# A nanobody on the helices of a HEAT repeat protein

The surface this nanobody covers is mostly helical, a patch of aliphatic and aromatic side chains mixed with charged ones and edged by short loops. It belongs to a HEAT repeat domain-containing protein from Pseudomonas, possibly shown here as a single domain. All structures and binding effects are computed predictions, with no experimental measurements behind them.

Target: MSMYSRFDVCISRYADDEVPTDYWSDVEVVNASGILEEFSDTDWSELLAAVNGKSEFWILRMCESMGSVADERALAVLLDLMFHESETVRYAALDAIRSMTSSGVEAGKCFALIASAIERAKQENNQAGRVSVLNLEHLLTSR

Starting nanobody: EVQLVESGGGVVQPGGSLRLSCVASRITSGILLMAWYRQTPGNQRDWLATILRRGPIDYADSVKGRFTVSRDNAKNTVYLQMNSLRPEDTALYYCRDPFFDYWGQGTLVTVSS

Predicted starting complex, target first:
Amino acid sequence: MSMYSRFDVCISRYADDEVPTDYWSDVEVVNASGILEEFSDTDWSELLAAVNGKSEFWILRMCESMGSVADERALAVLLDLMFHESETVRYAALDAIRSMTSSGVEAGKCFALIASAIERAKQENNQAGRVSVLNLEHLLTSR
Amino acid sequence: EVQLVESGGGVVQPGGSLRLSCVASRITSGILLMAWYRQTPGNQRDWLATILRRGPIDYADSVKGRFTVSRDNAKNTVYLQMNSLRPEDTALYYCRDPFFDYWGQGTLVTVSS
Repeated sequence: MSMYSRFDVCISRYADDEVPTDYWSDVEVVNASGILEEFSDTDWSELLAAVNGKSEFWILRMCESMGSVADERALAVLLDLMFHESETVRYAALDAIRSMTSSGVEAGKCFALIASAIERAKQENNQAGRVSVLNLEHLLTSR
Repeated sequence: EVQLVESGGGVVQPGGSLRLSCVASRITSGILLMAWYRQTPGNQRDWLATILRRGPIDYADSVKGRFTVSRDNAKNTVYLQMNSLRPEDTALYYCRDPFFDYWGQGTLVTVSS
């Protein structure tokens, strides 16, 4: 079973609702992150091919699992999702990028795209994600 | 292995236009994002623009308003439309897939009278 398939199985168990269980948030998200850290280029290619066919809830769990992964490919996936049609997905992607940035992942070569996504998000009327957007903006402007 | 091939470079007078293409082959996942760079002799490659699969584009200030990026996902192709060209736009132009860190070989643009 490929690492992508292991990731898919892990995520799918917790993709029934928008709000994750406490067990996901406290325990299983770490296991999902560990699987991502073992992705080969082939596994990343499988993820890219599959992600737009996944449910919104699956995508939310994926975003949550990426926040602690020190890998530019995870950052690239999240950057694309910051422009997803679902506002909930956009803010999950922003929060994951905020988490990556506060853990020391450098956004240098993707900074302009992140800045553009922040400006779009600031113009939206969704108050639920606004804290994460402002925190990310603060992290990027202070370095 | 993924291969990126730029084309459309050439010689053009100042104020002219050119359209560059970047075709990606041997990609099964599609292109998540693609970037355009250029390089003049003796200098580092300068970032020009990045386009995401979902369509958002970011441009360097030096080309904003003159250059336009577009993509055709069915053809795995990204385009750079260059208008109002200036002699300082003379460079070797590259596309890059930052996700897998692949670079094309480049296509030469010369702007001169």

Numbering is sequential along each chain, not by an antibody scheme. Every mutation is in the binder, and each mutant is compared with the parent, the best design so far.

## The aromatic contact of CDR3 and the face of CDR2

Binder Phe99 rests against the target's Trp44, Leu48, Arg73, Ala76 and Val77. What does Phe99Tyr do?

Result: It is predicted to be very damaging. Tyrosine keeps those neighbours and hydrogen-bonds to the Trp44 backbone, but binder Arg54 loses its salt bridge to target Glu85, and binder Phe100 leaves target Asp41. Accommodating a hydroxyl in this largely nonpolar site may shift the binder.

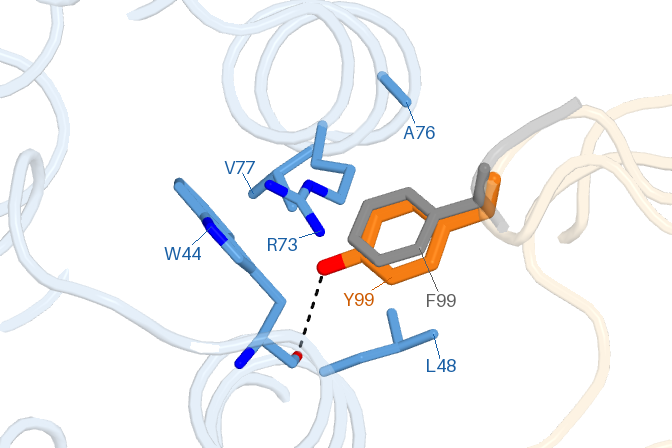
Phe99Tyr beside target Trp44, Leu48 and Val77, with the old side chain gray, the new one orange and target residues blue. In every panel, a dashed line is a polar contact in that particular model; the text follows the consensus of the predictions, so the two can differ.

Binder Arg54 forms salt bridges with target Asp80 and Glu85, hydrogen-bonds to Asn52 and the Asp80 backbone, and lies against Phe83 and His84. How does Arg54Leu fare?

Result: The mutant is predicted to bind far more weakly, and its position on the target becomes uncertain. Leucine has neither charge nor side-chain hydrogen-bond donors, which probably explains the loss.

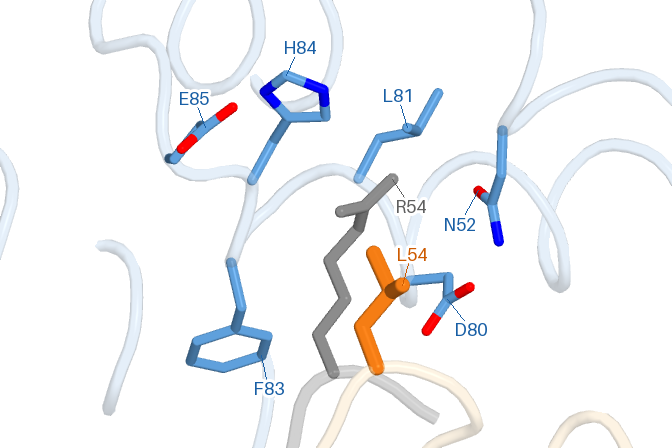
Arg54Leu with target Asn52, Asp80, Phe83 and Glu85.

What follows from Leu52His, at a binder residue that touches target Phe83 and Leu113?

Result: This is expected to hurt greatly, and no reliable binding arrangement emerges. A polar imidazole plausibly suits these hydrophobic neighbours poorly.

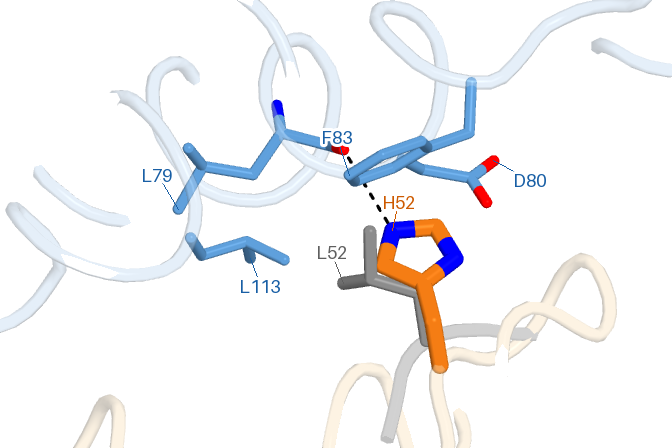
Leu52His with target Leu79, Phe83 and Leu113.

How does Arg54Thr affect the binder residue that reaches target Asn52, Asp80 and Glu85?

Result: Predicted binding is much worse, again without a dependable placement. Threonine is polar, but probably too short, and lacks the charge to pair with the acids.

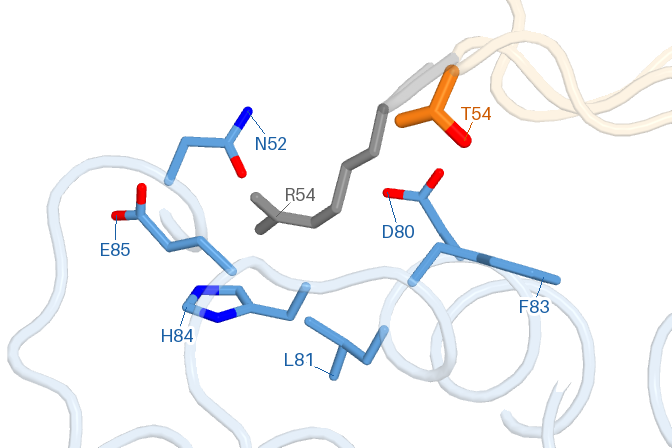
Arg54Thr with target Asn52, Asp80 and Glu85.

## Around the rim of the interface

Binder Ser29 contacts target Ser45 and Leu48, Leu33 grazes target Ala76 and Leu113, and Pro56 meets target Phe83. What happens with Ser29Gly, Leu33Ile and Pro56Gln together?

Result: The combination is predicted to be advantageous and becomes the parent. Gly29 and Ile33 make only glancing contacts, while Gln56 stays on Phe83. Binder Thr28 now meets target Ser45, and the backbone of binder Arg53 hydrogen-bonds to target Asp80. The loops may settle more comfortably, but no single mutation can be credited.

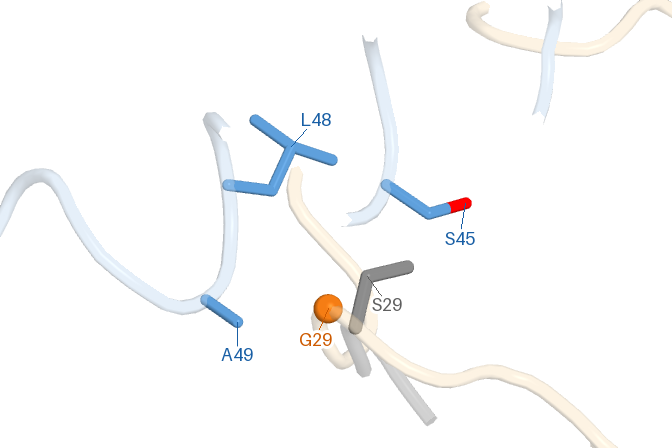
Ser29Gly with target Ser45, Leu48 and Ala49.

Binder Pro98 has no persistent contact with the target. What is the effect of Pro98Glu?

Result: The mutant is predicted to bind more tightly, so Glu98 is carried forward. It forms a salt bridge with target Lys109. That lysine lies near binder Arg96, so the acid may also ease repulsion between positive charges.

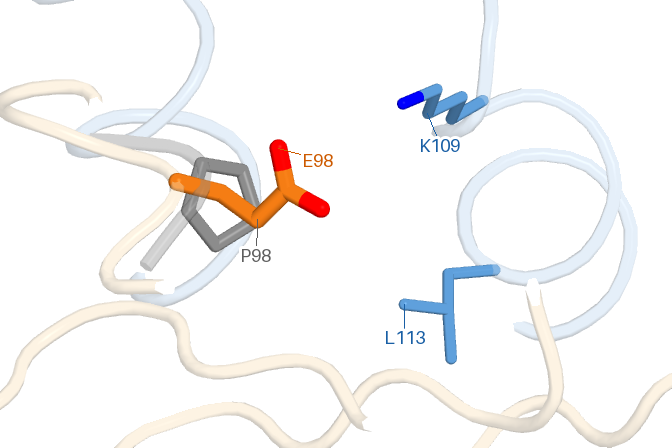
Pro98Glu with target Lys109 and Leu113.

In this parent, binder Arg54 still bonds to target Asn52, Asp80 and Glu85. What does Arg54Pro do?

Result: It is predicted to be severely damaging. Proline touches Asp80 and Phe83 but makes none of those bonds. Binder Arg53 takes up a salt bridge with Asp80 while losing its backbone hydrogen bond there, apparently an inadequate exchange.

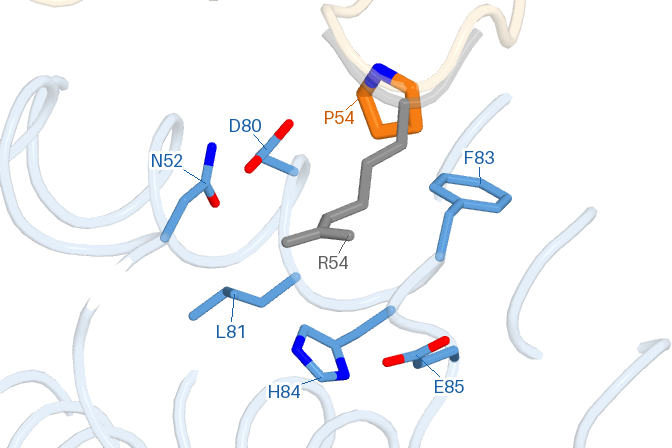
Arg54Pro with target Asn52, Asp80, Phe83 and Glu85.

Binder Phe100 covers target Asp41, Trp44 and Ser45. How does Phe100Gly compare?

Result: Weaker binding is predicted. Glycine makes no lasting contact, and several CDR2 contacts rearrange. Losing the ring probably uncovers this stretch of helix and loosens CDR3.

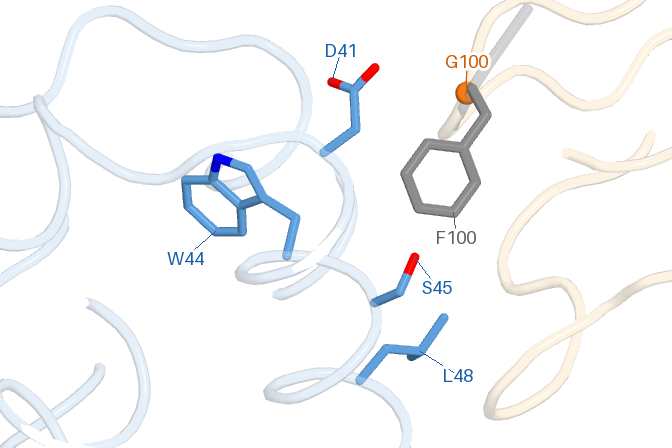
Phe100Gly with target Asp41, Trp44 and Ser45.

## The surface around target Asp80 and Phe83

What does Arg54Thr do in the present parent, where the arginine pairs with target Asp80 and Glu85?

Result: Here too it is expected to hurt badly. Threonine keeps a backbone hydrogen bond to Asp80 and touches target Phe83, while binder Arg53 pairs with Asp80. That neighbouring charge seems unable to replace the full network of Arg54.

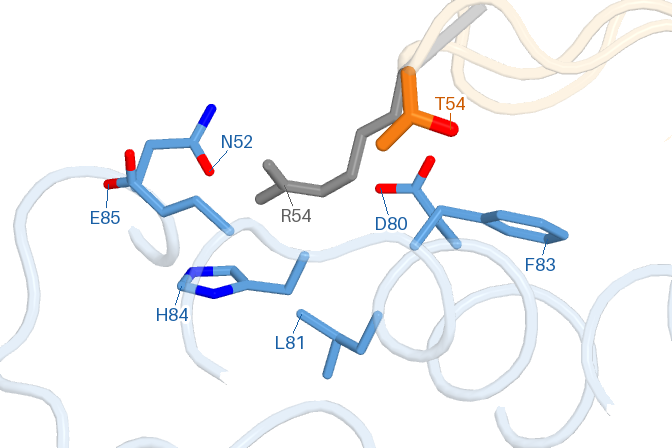
Arg54Thr with target Asp80, Phe83, His84 and Glu85.

Binder Leu32 contacts target Leu48, Ala76, Val77 and Asp80; Leu52 contacts target Leu79, Phe83 and Leu113; and Glu98 pairs with target Lys109. What comes of combining Leu32Val, Leu52Ile and Glu98Met?

Result: This mutant is predicted to bind worse. Val32 retains only Leu48, and Ile52 only Phe83. Met98 touches Lys109 and bonds to it through the backbone, without a salt bridge. Thinner packing and the missing charge could both contribute, despite new hydrogen bonds from binder Asp58.

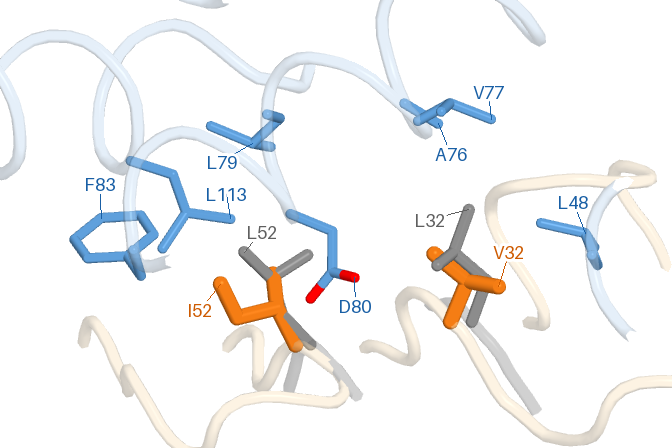
Leu32Val and Leu52Ile with target Leu48, Val77, Phe83 and Leu113.

Arg54Asn puts an amide where the binder's arginine meets target Asn52, Asp80 and Glu85. How does it fare?

Result: Binding is predicted to be far weaker. Asparagine hydrogen-bonds to the backbone of target Leu79 and Asp80, but misses Asn52 and forms no salt bridge, and binder Leu52 leaves target Phe83. Short-reaching hydrogen bonds appear to be no substitute for a long, charged side chain.

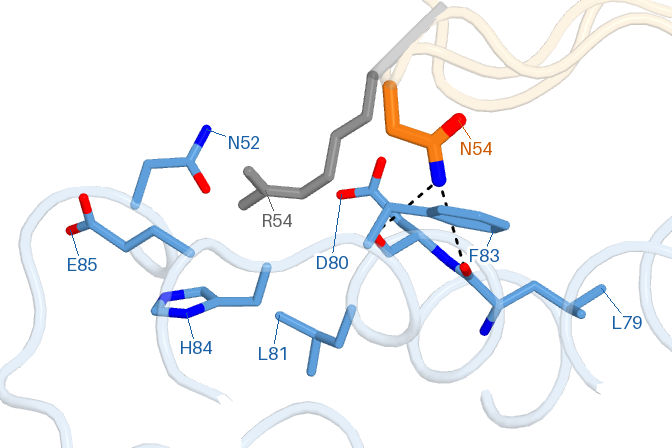
Arg54Asn with target Asn52, Leu79, Asp80 and Glu85.

## CDR1 and the helices beside it

Binder Gly29 only brushes target Ser45, Leu48 and Ala49. What is the effect of Gly29Gln?

Result: The mutation is predicted to be highly damaging. Glutamine lies against Leu48 and Ala49, but binder Arg53 loses its backbone bond to target Asp80, and binder Asp58 leaves target Ala112. Added bulk may displace the binder.

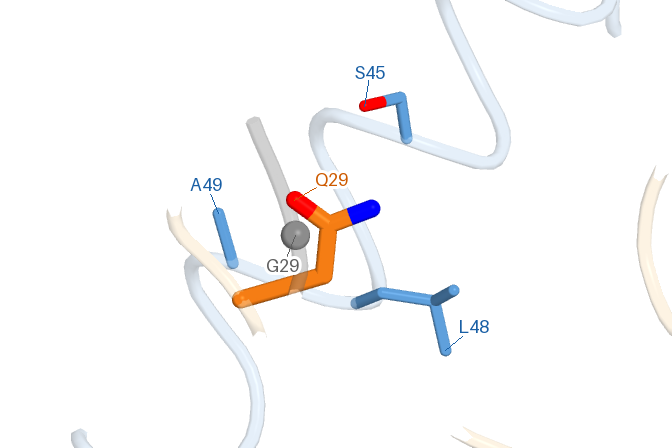
Gly29Gln with target Ser45, Leu48 and Ala49.

And Gly29Ile, a hydrophobic side chain at the same light contact with target Leu48 and Ala49?

Result: It is predicted to bind much worse. Isoleucine contacts both residues, yet binder Arg53 loses its hydrogen bonds to target Leu48 and Asp80. Since polar and nonpolar replacements fare alike, limited space or a need for glycine's flexibility seems likely.

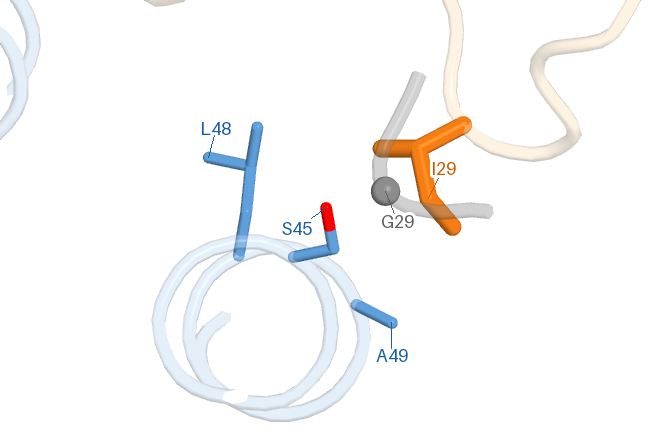
Gly29Ile with target Ser45, Leu48 and Ala49.

Binder Ile33 skims target Ala76 and Cys110. What does Ile33Met do?

Result: It is expected to help, and Met33 joins the parent. Methionine lightly touches the same residues and target Lys109. These faint contacts do not explain the gain, though an unbranched chain may fit more easily.

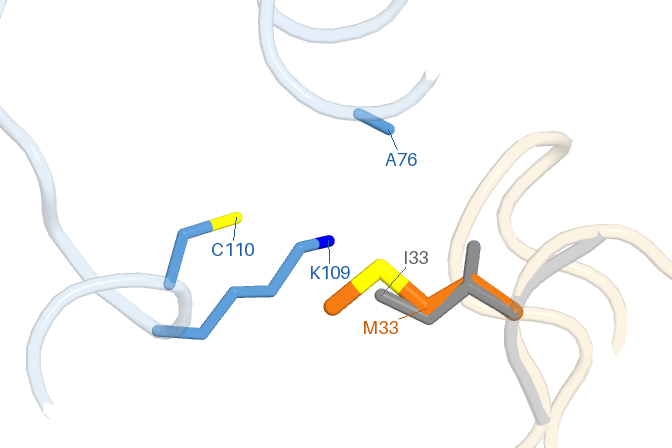
Ile33Met with target Ala76, Lys109 and Cys110.

Binder Gly30 makes a glancing contact with target Leu48. How does Gly30Arg compare?

Result: Much weaker binding is predicted. The arginine finds no stable partner, binder Leu52 leaves target Leu79, and binder Arg53 trades its hydrogen bonds for a salt bridge with target Asp80. The CDR1 shape may depend on this glycine.

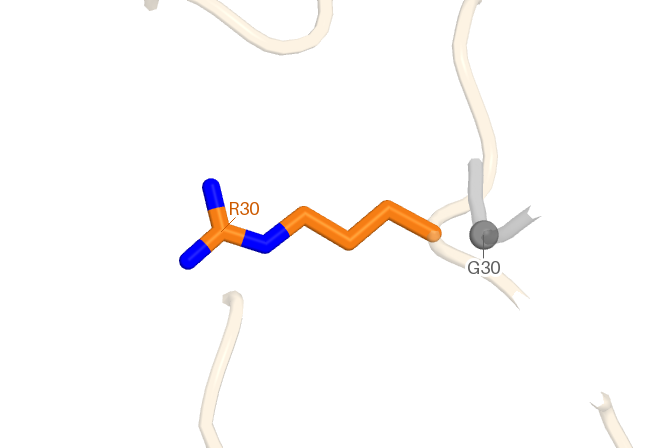
Gly30Arg, with no target residue near enough to be drawn.

## Where the loops meet target Leu48 and Asn52

Binder Gly29 lies lightly on target Leu48, Arg53 bonds to the Leu48 backbone and Asp80, and Arg54 reaches target Asn52, Asp80 and Glu85. What follows from Gly29Val, Arg53Lys and Arg54Ile together?

Result: The set is predicted to be very damaging. Val29 contacts target Ser45, Leu48 and Ala49, Lys53 keeps only its backbone bond to Asp80, and Ile54 has no salt bridges. The earlier single mutants make positions 29 and 54 likely causes, though their shares cannot be separated.

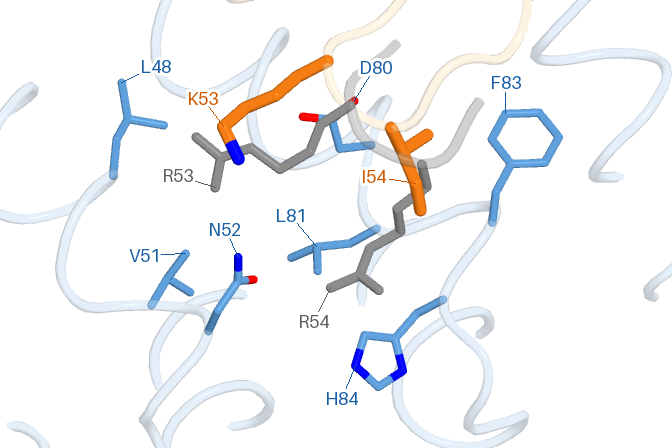
Arg54Ile and Arg53Lys with target Leu48, Asn52, Asp80 and Phe83.

What does Arg53Gln do alone, given this binder residue's hydrogen bonds to target Leu48 and Asp80?

Result: It is predicted to be tolerated, with no clear change, so the parent stays. Glutamine keeps the backbone bond to Asp80 and bonds to target Asn52 instead of Leu48. Charge at position 53 seems dispensable, as may be the link from binder Arg54 to target Glu85, which disappears here.

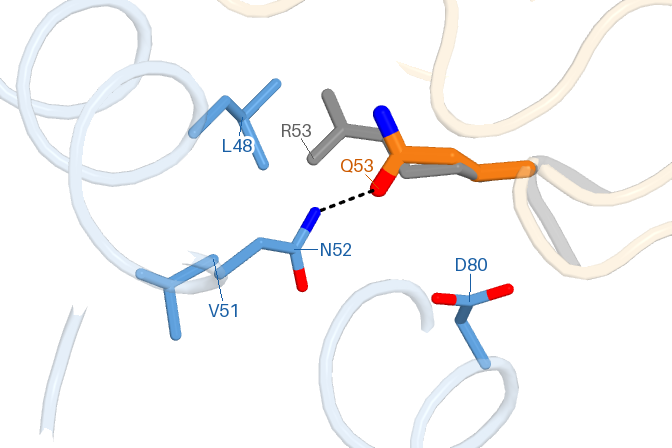
Arg53Gln with target Leu48, Asn52 and Asp80.

Binder Gly29 grazes target Leu48, Arg53 bonds to Leu48 and Asp80, and Glu98 both pairs with and lies against target Lys109. How do Gly29Ser, Arg53Tyr and Glu98Asp fare together?

Result: The mutant is predicted to bind worse. Ser29 contacts target Leu48 and Ala49, Tyr53 retains only the backbone bond to Asp80, and Asp98 keeps the salt bridge but loses the other Lys109 contacts. Crowding at 29, the lost Leu48 bond or the shorter acid could each be responsible.

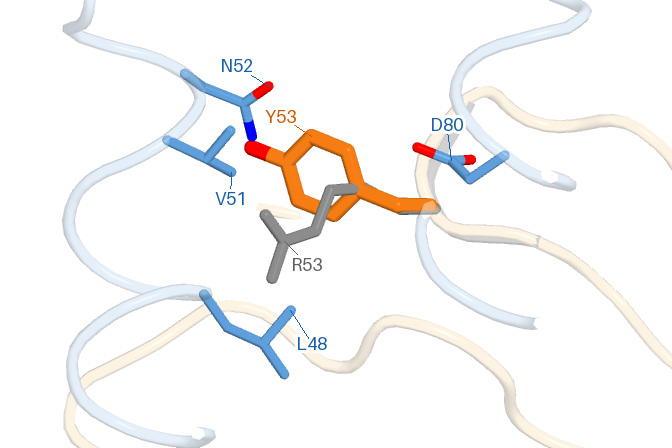
Arg53Tyr with target Leu48, Val51, Asn52 and Asp80.

## The whole interface

The best design carries Ser29Gly, Leu33Met, Pro56Gln and Pro98Glu. It is predicted to bind far better than the starting nanobody, with a confidently modelled interface.

Final nanobody: EVQLVESGGGVVQPGGSLRLSCVASRITGGILMMAWYRQTPGNQRDWLATILRRGQIDYADSVKGRFTVSRDNAKNTVYLQMNSLRPEDTALYYCRDEFFDYWGQGTLVTVSS

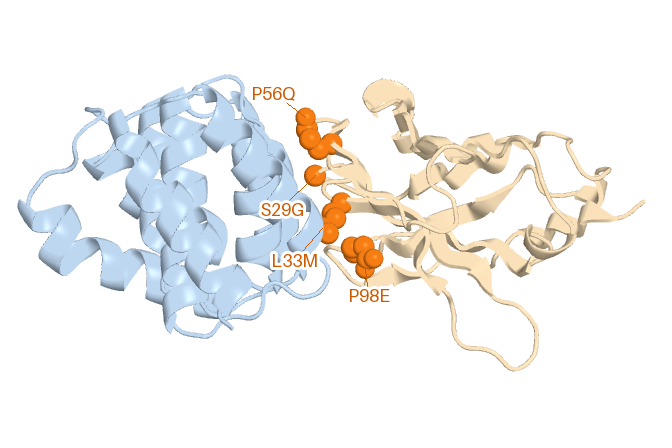
The final complex, with the target pale blue, the binder pale orange and side chains that differ from the start as orange spheres.

Against this target, the predictions favor a nonpolar centre with well-placed charges around it. Binder Leu32 and Phe99 cover target Leu48, Ala76 and Val77, Phe100 lies beside target Trp44, and Leu52 meets target Leu79, Phe83 and Leu113. These positions appear to need ample hydrophobic side chains, although Leu32 changes only in combination.

Binder position 54 favors arginine over every replacement tried, probably because it reaches target Asn52 and Asp80 while lying along Phe83 and His84. Glutamate at 98 complements target Lys109, which also pairs with binder Asp101. Methionine is preferred to isoleucine at 33, and position 53 accepts arginine or glutamine.

The predictions favor keeping glycine at binder positions 29 and 30, and avoiding tyrosine at 99, histidine at 52, glycine at 100 and shorter, uncharged residues at 54. An extra contact at the mutated position is a poor guide when it disturbs the rest of the interface.